# Mutating a minibinder against a hemerythrin-like protein

The binder covered a largely helical surface of a hemerythrin-like domain-containing protein from Bacteroidota, where aromatic and leucine side chains lay among charged residues and neighboring loops. Nothing was measured in a lab: every structure and outcome here was computed.

Target: MSNSPKPIKRNPALVEFSKDHHFGLLLVWKIRQGLQTGIAPVRISRYVSCCYVADLAHHFADEELYLFPHLAPSDPQRLRAEQDHTKIRSLVADIKQKPDDEVKLTAFANLLDAHIRFEERELFNQLQASMSKEELLKLLKNVPARPHLDDGAWNDIFWVRKEQKQMSHAG

Starting binder: MSEELYELLEEMYEKLKKAKSLDELVQVIVDYIFDLDAAMRLFEIYEEGFRKGNYDEAWREMLRQFSSGGISASFIRRRR

The predicted pose of the binder on its target:
């Protein structure tokens, strides 16, 4: 076995999708921080709704348009990914309708976390292995990188730890 | 750890210290680390430094993780 580092690289065609997943996990982290520190659920829900419209909706649509068609409609991993997207969209709608519902926020965070890890560990590995070189090159050319909206622009930073309570009270 | 790895980690650290938001921490990390779990672990280490306004412990912890094999150097993107 070679001792030199052999980086496991995501195929260049999938790199931007994988970067979206890291920001998705950051969203999960923020939700859990808010819930763990007793932040009013409506504040968390407003942010989730904003992130869905700004980022997640586009990410899911791009996967459905550009990635999933490379697997058979009956493929178990494709079916799971489509089912997860449907459930996540339903949870976002529920969160919008009843933004004080902590149970739905927890369910959303848990499902998004599991979904992202499933896609990175299983689905994307299968896509890379099953797509031809020509298909991967075409994907790389056709899928635009979408800029991520920076969380520093959000005006209600609720994921700040309790040791900053004095600042929150003054602001 | 090798000089090459140490220099790379110093480069990453200098960029992490300039982050003005948690999204910027993640943006720096994903430029260097492709593995999802490794990237989240580094985020958690540097989020603590970001919150405290001091990255000394985050730097030491990152060095420890790569030296001990807690995060594999094989998860680093090639920079060319």
């Amino acid at each position: 076995m070679s001792n030199s580092p052999k980086p496991i690289k995501r195929n260049p065609a999938l790199v931007e999708f994988s970067k979206d997943h890291h920001f998705g996990l950051l969203l999960v982290w923020k939700i859990r921080q808010g819930l763990q520190t007793g932040i009013a659920p409506v504040r968390i829900s407003r942010y989730v709704s904003c992130c869905y419209v700004a980022d997640l909706a586009h990410h899911f649509a791009d996967e459905e348009l550009y990635l999933f068609p490379h697997l058979a409609p009956s493929d178990p991993q494709r079916l799971r990914a489509e089912q997860d997207h449907t459930k996540i969209r339903s949870l976002v709608a529920d969160i919008k309708q009843k933004p004080d519902d902590e149970v739905k926020l927890t369910a959303f965070a848990n499902l998004l976390d599991a979904h992202i890890r499933f896609e990175e560990r299983e689905l994307f590995n299968q896509l890379q292995a099953s797509m031809s070189k020509e298909e991967l090159l075409k994907l790389l050319k056709n899928v635009p990188a979408r800029p991520h909206l920076d969380d520093g622009a959000w005006n209600d930073i609720f994921w700040v730890r309790k040791e900053q309570k004095q600042m929150s009270h003054a602001g | 750890m090798s000089e090459e790895l140490y220099e790379l980690l110093e480069e990453m650290y200098e960029k992490l210290k300039k982050a003005k938001s948690l999204d910027e921490l993640v943006q720096v990390i994903v430029d260097y680390i492709f593995d999802l779990d490794a990237a989240m672990r580094l985020f958690e280490i540097y989020e603590e430094g970001f919150r405290k306004g001091n990255y000394d412990e985050a730097w030491r912890e990152m060095l420890r993780q790569f030296s001990s094999g807690g995060i594999s150097a094989s998860f680093i993107r090639r920079r060319r």

Mutations always refer to the binder, an 80-residue minibinder. Each mutant was made from, and compared with, the best design so far, called the baseline.

## R51K

R51, in binder helix 3, formed a salt bridge with target E163 and lay near the like-charged R161. The lysine mutant was disfavored by the calculation. K51 stayed near R161 but lost the bridge, which may explain the cost.

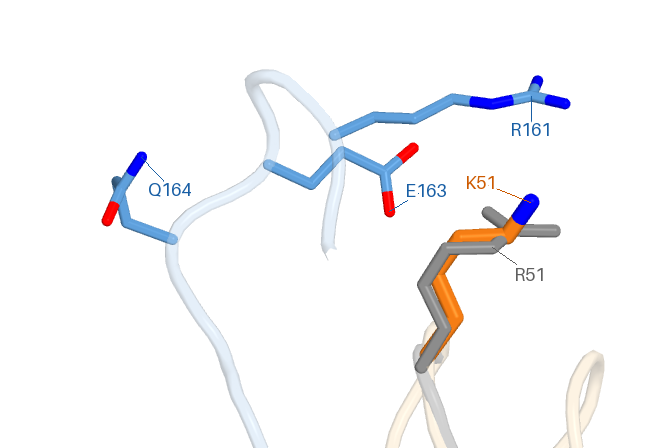
R51K near target R161, E163 and Q164, with the old side chain gray, the new one orange and target residues blue. Throughout, dashed lines are the polar contacts of just the one model drawn; the description keeps to bonds found in a majority of the models.

## M40R and R51D

M40 rested against target L25, while R51 paired with target E163. This mutant was predicted to bind far more weakly, with no reliable placement. A charge against leucine or an acid near E163 could each have been responsible.

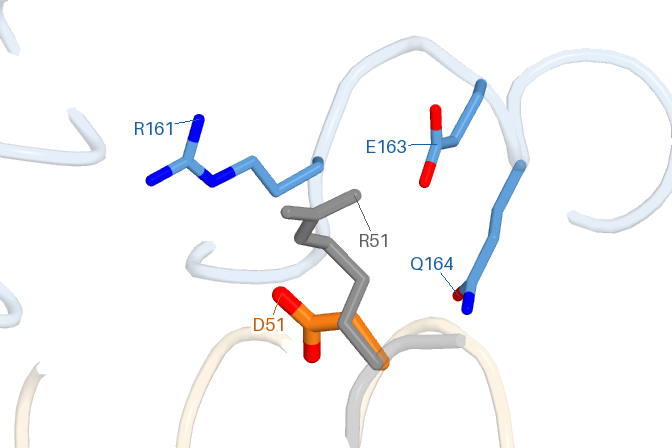
R51D near target R161, E163 and Q164, with the mutant laid onto the baseline pose.

## D23I

D23, in binder helix 2, touched target F23, hydrogen-bonded to H148 and D151, and formed a salt bridge with K30. It also sat near the negative charges of target D150 and D151.

The calculation favored isoleucine, which became the baseline. I23 lay against target F23, L26 and D151 and kept its backbone hydrogen bond to D151. Removing charge repulsion probably outweighed the lost polar contacts, including those of binder S21.

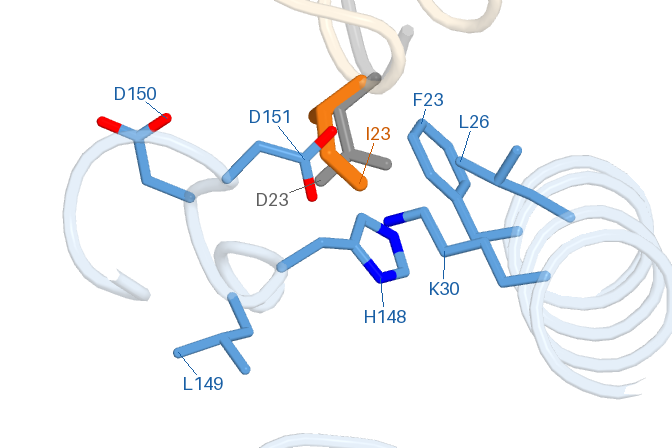
D23I among target F23, L26, K30 and the H148 to D151 stretch.

## E44D and K52N

E44 grazed target W29, and K52 grazed target Q164. The pair was strongly disfavored by the calculation. The binder adopted another pose, with D44 hydrogen-bonded to target H58 and N52 lacking a stable partner. Such light original contacts did not explain the shift.

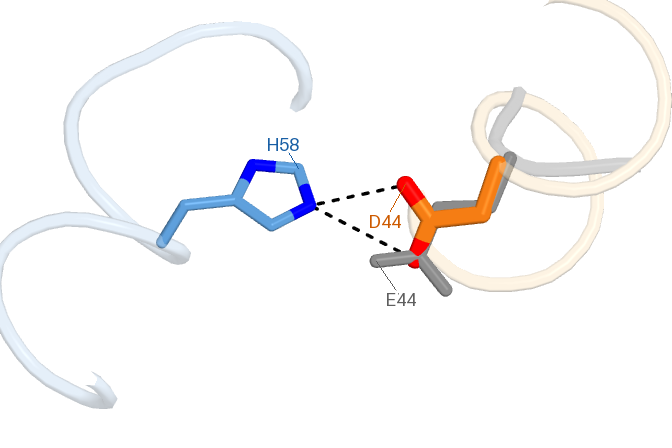
E44D and target H58, with the old binder laid onto the new pose.

## D31E and A39I

D31 formed a salt bridge with target K19, and A39 lightly touched target H22. Predicted binding was much weaker, and no pose was convincing. Isoleucine may have crowded H22, or the longer acid may have fitted K19 poorly.

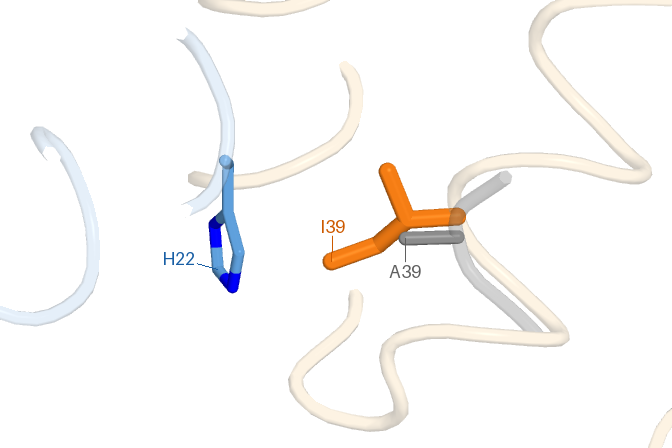
A39I beside target H22.

## G53T

G53, in a binder loop, had no lasting contact with the target. Threonine was disfavored by the calculation. It made no lasting contact either, so contacts offered no explanation; the loop may have needed glycine's backbone freedom.

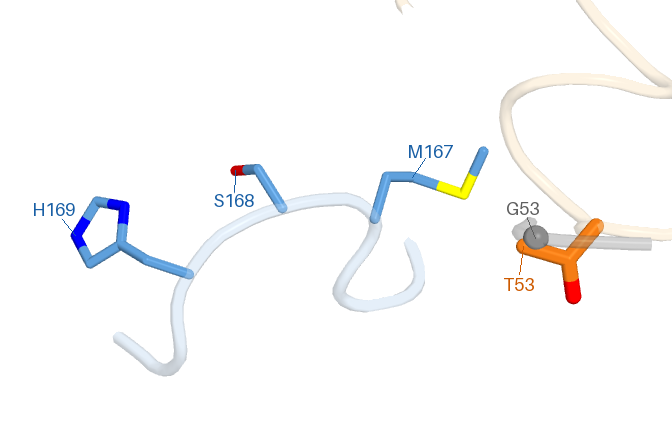
G53T with target M167, S168 and H169.

## I23N

I23 lay against target F23, L26 and D151. The asparagine mutant was predicted to bind more tightly and was carried forward.

N23 gave up target L26 but kept F23 and D151 and added a hydrogen bond to the L149 backbone. Binder S21 regained its bond to target D151, and binder F34 and F75 reached target P7. A neutral amide apparently suited this acidic loop by offering hydrogen bonds without aspartate's repulsion.

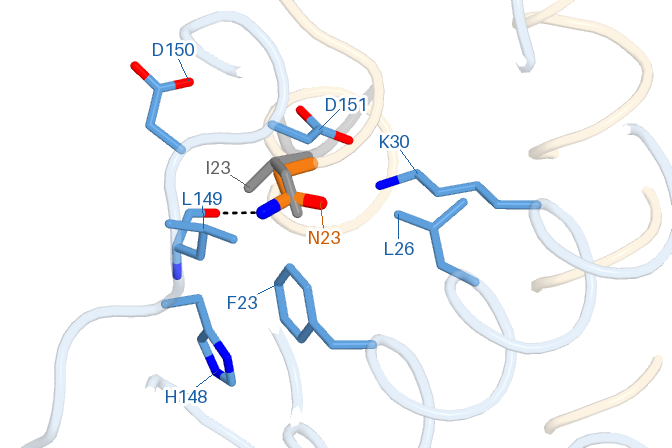
I23N among target F23, L26, K30 and the H148 to D151 stretch.

## V30F and D35F

V30 sat against target K19 and H22, and D35 brushed H22. The calculation strongly disfavored this mutant and could not place it reliably. Either new ring may have been too bulky beside that histidine.

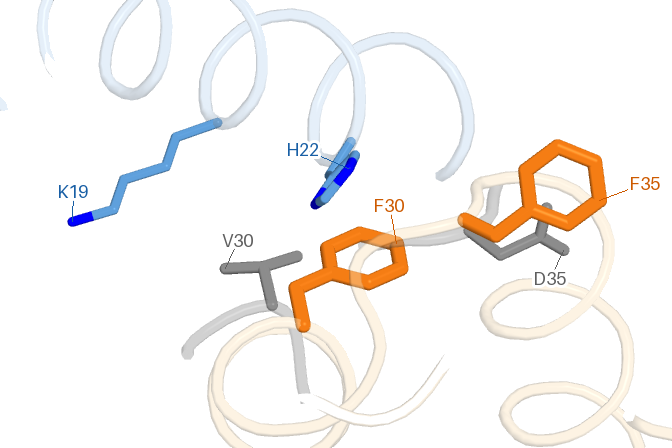
V30F and D35F near target K19 and H22.

## R51V and R78W

In this baseline, R51 rested against target R161 and R78 lay near target K9, both like-charge pairings. Predicted binding was essentially unchanged, so the baseline stayed. V51 only skimmed R161, W78 found no stable partner, and binder F75 left target P7. Reduced repulsion may have offset the lost packing.

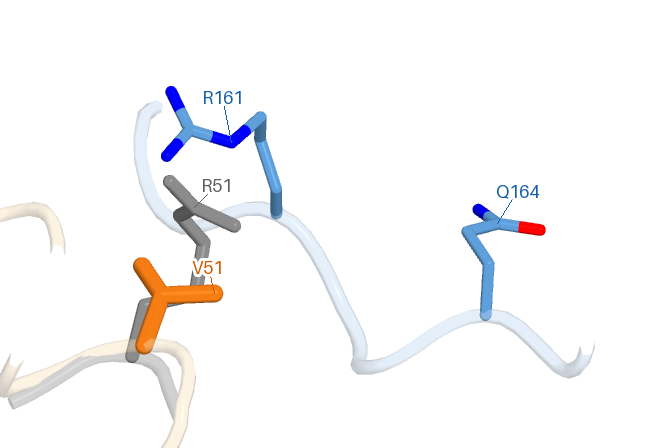
R51V near target R161 and Q164.

## F43Y and E47T

F43 contacted target L26 and W29, and E47 also leaned on W29. The calculation showed no clear preference, and the baseline was retained. The pose changed, however: Y43 met target V53 and A54, while T47 made no consistent contact. The tie therefore did not show that tyrosine fitted the original site.

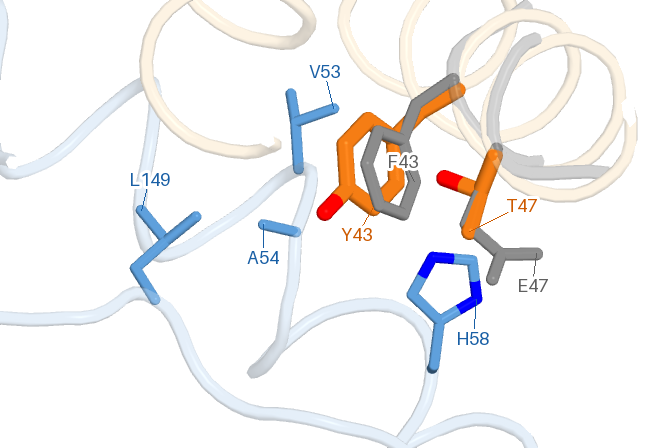
F43Y and E47T with target V53, A54, H58 and L149, the old binder laid onto the new pose.

## F43I

Here F43, which covered target L26 and W29, was changed alone. The mutant was predicted to bind far more weakly and had no dependable pose. Hydrophobicity alone seemed insufficient; branched isoleucine probably could not replace a flat ring against the tryptophan.

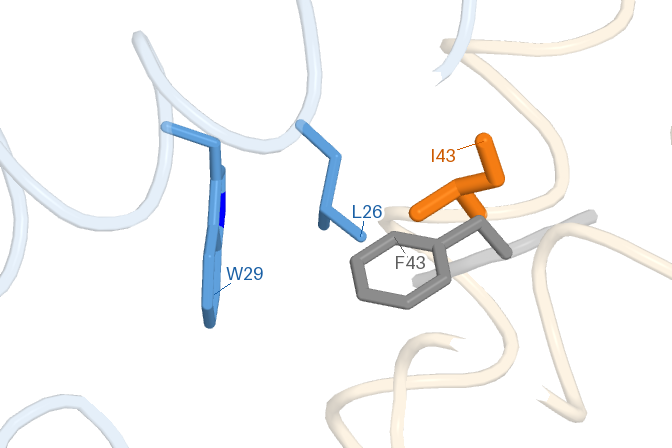
F43I beside target L26 and W29.

## E47V

E47 lay against target W29. Valine left predicted binding about level and was not adopted. V47 still touched W29, suggesting that this contact needed no charge. Elsewhere, binder L36 gained target H21 and I116, binder F50 gained target V160, and binder F34 lost target P7.

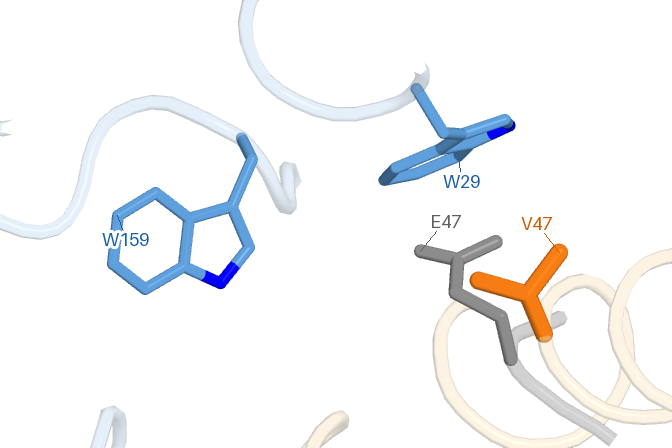
E47V near target W29 and W159.

## V26K and M40A

V26 nestled against target H22, F23 and L26, while M40 covered target L25. This combination was heavily disfavored by the calculation, and no trustworthy pose emerged. Burying lysine's charge or stripping away methionine's packing were both plausible causes.

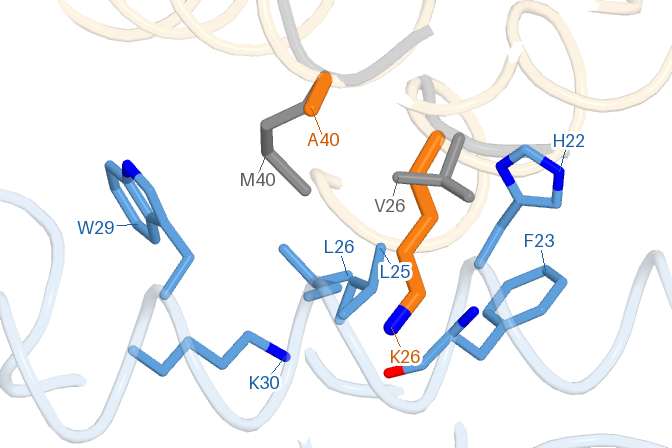
V26K and M40A with target H22, F23, L25, L26, W29 and K30, the mutant laid onto the baseline pose.

## A39E

A39 made only glancing contact with target H22. With glutamate, predicted binding was much weaker and the placement uncertain. Together with the earlier mutant containing A39I, this suggested little room for larger side chains here.

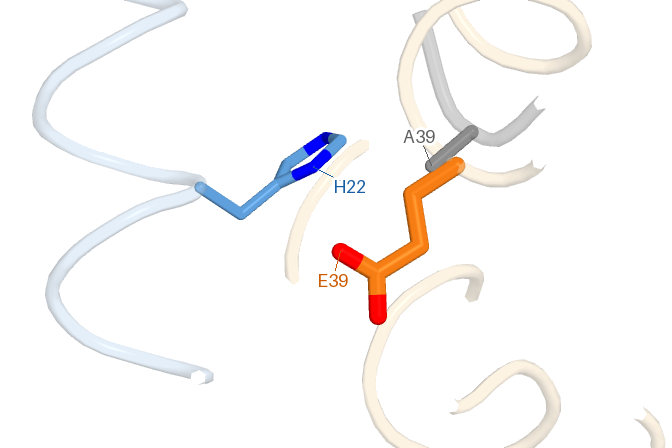
A39E beside target H22.

## E44F

E44 just reached target W29. Phenylalanine was strongly disfavored by the calculation, which settled on no credible pose. The faint original contact did not account for so large an effect.

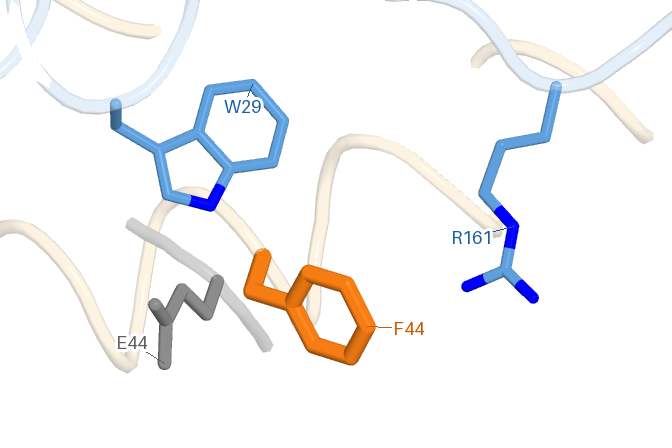
E44F near target W29 and R161.

## V26M and V30S

V26 contacted target H22, F23 and L26, and V30 contacted target K19 and H22. The mutant was predicted to bind more tightly and became the baseline.

M26 kept all of valine's partners, while S30 left K19 and hydrogen-bonded to H22. Binder N23 gained a hydrogen bond to target K30, and binder A39 settled against H22. Binder L22 lost target L26, and binder L36 lost H22. Flexible methionine may have fitted the patch better, and serine may have suited the polar histidine, but neither was tested alone.

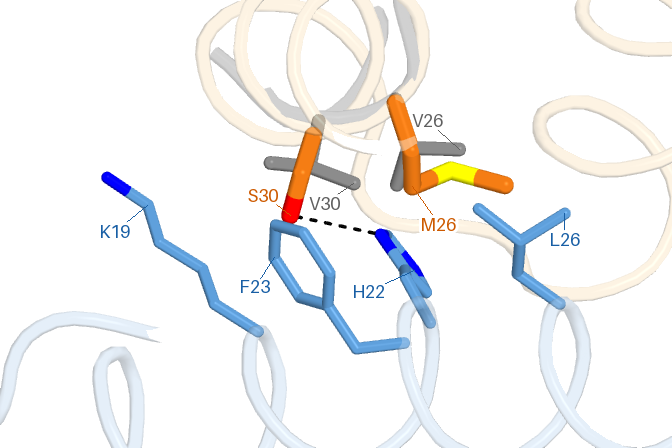
V26M and V30S near target K19, H22, F23 and L26.

## The final design

The overall best design carried D23N, V26M and V30S. The calculation favored it by a wide margin over the start, with a confidently predicted interface.

Final binder: MSEELYELLEEMYEKLKKAKSLNELMQVISDYIFDLDAAMRLFEIYEEGFRKGNYDEAWREMLRQFSSGGISASFIRRRR

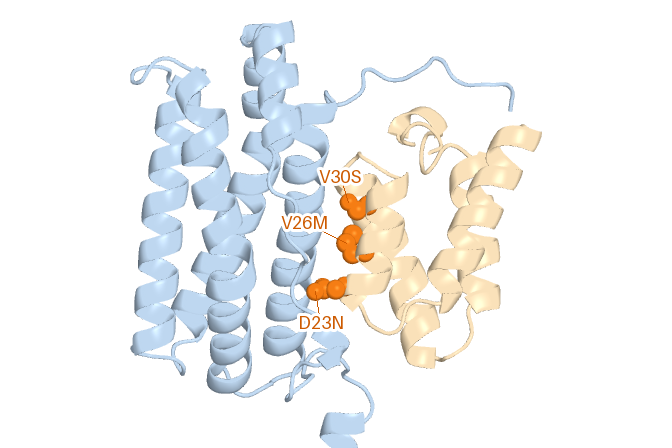
The final complex, with the target pale blue, the binder pale orange and side chains changed from the start as orange spheres.

## What this target wants

The predictions favored a hydrophobic center, with binder L22, M26, L36, M40 and F43 covering target F23, L25, L26, W29 and W159. Phenylalanine was the best-supported choice at binder position 43, whereas position 47 accepted either glutamate or valine.

Around that center, they favored a neutral hydrogen-bonding residue at binder position 23, facing the target's acidic loop. Beside target H22, the favored design had small side chains, S30 and A39, although serine's benefit was never separated from that of M26. Binder D31 formed a salt bridge with target K19, and binder D37 with target R117 and R121, but neither was tested alone.

The predictions argued against an acid at binder position 23, added bulk beside target H22 and, less certainly, positive charges at binder positions 26 and 40. They also favored leaving binder E44 and G53 in place, even though these made little or no contact.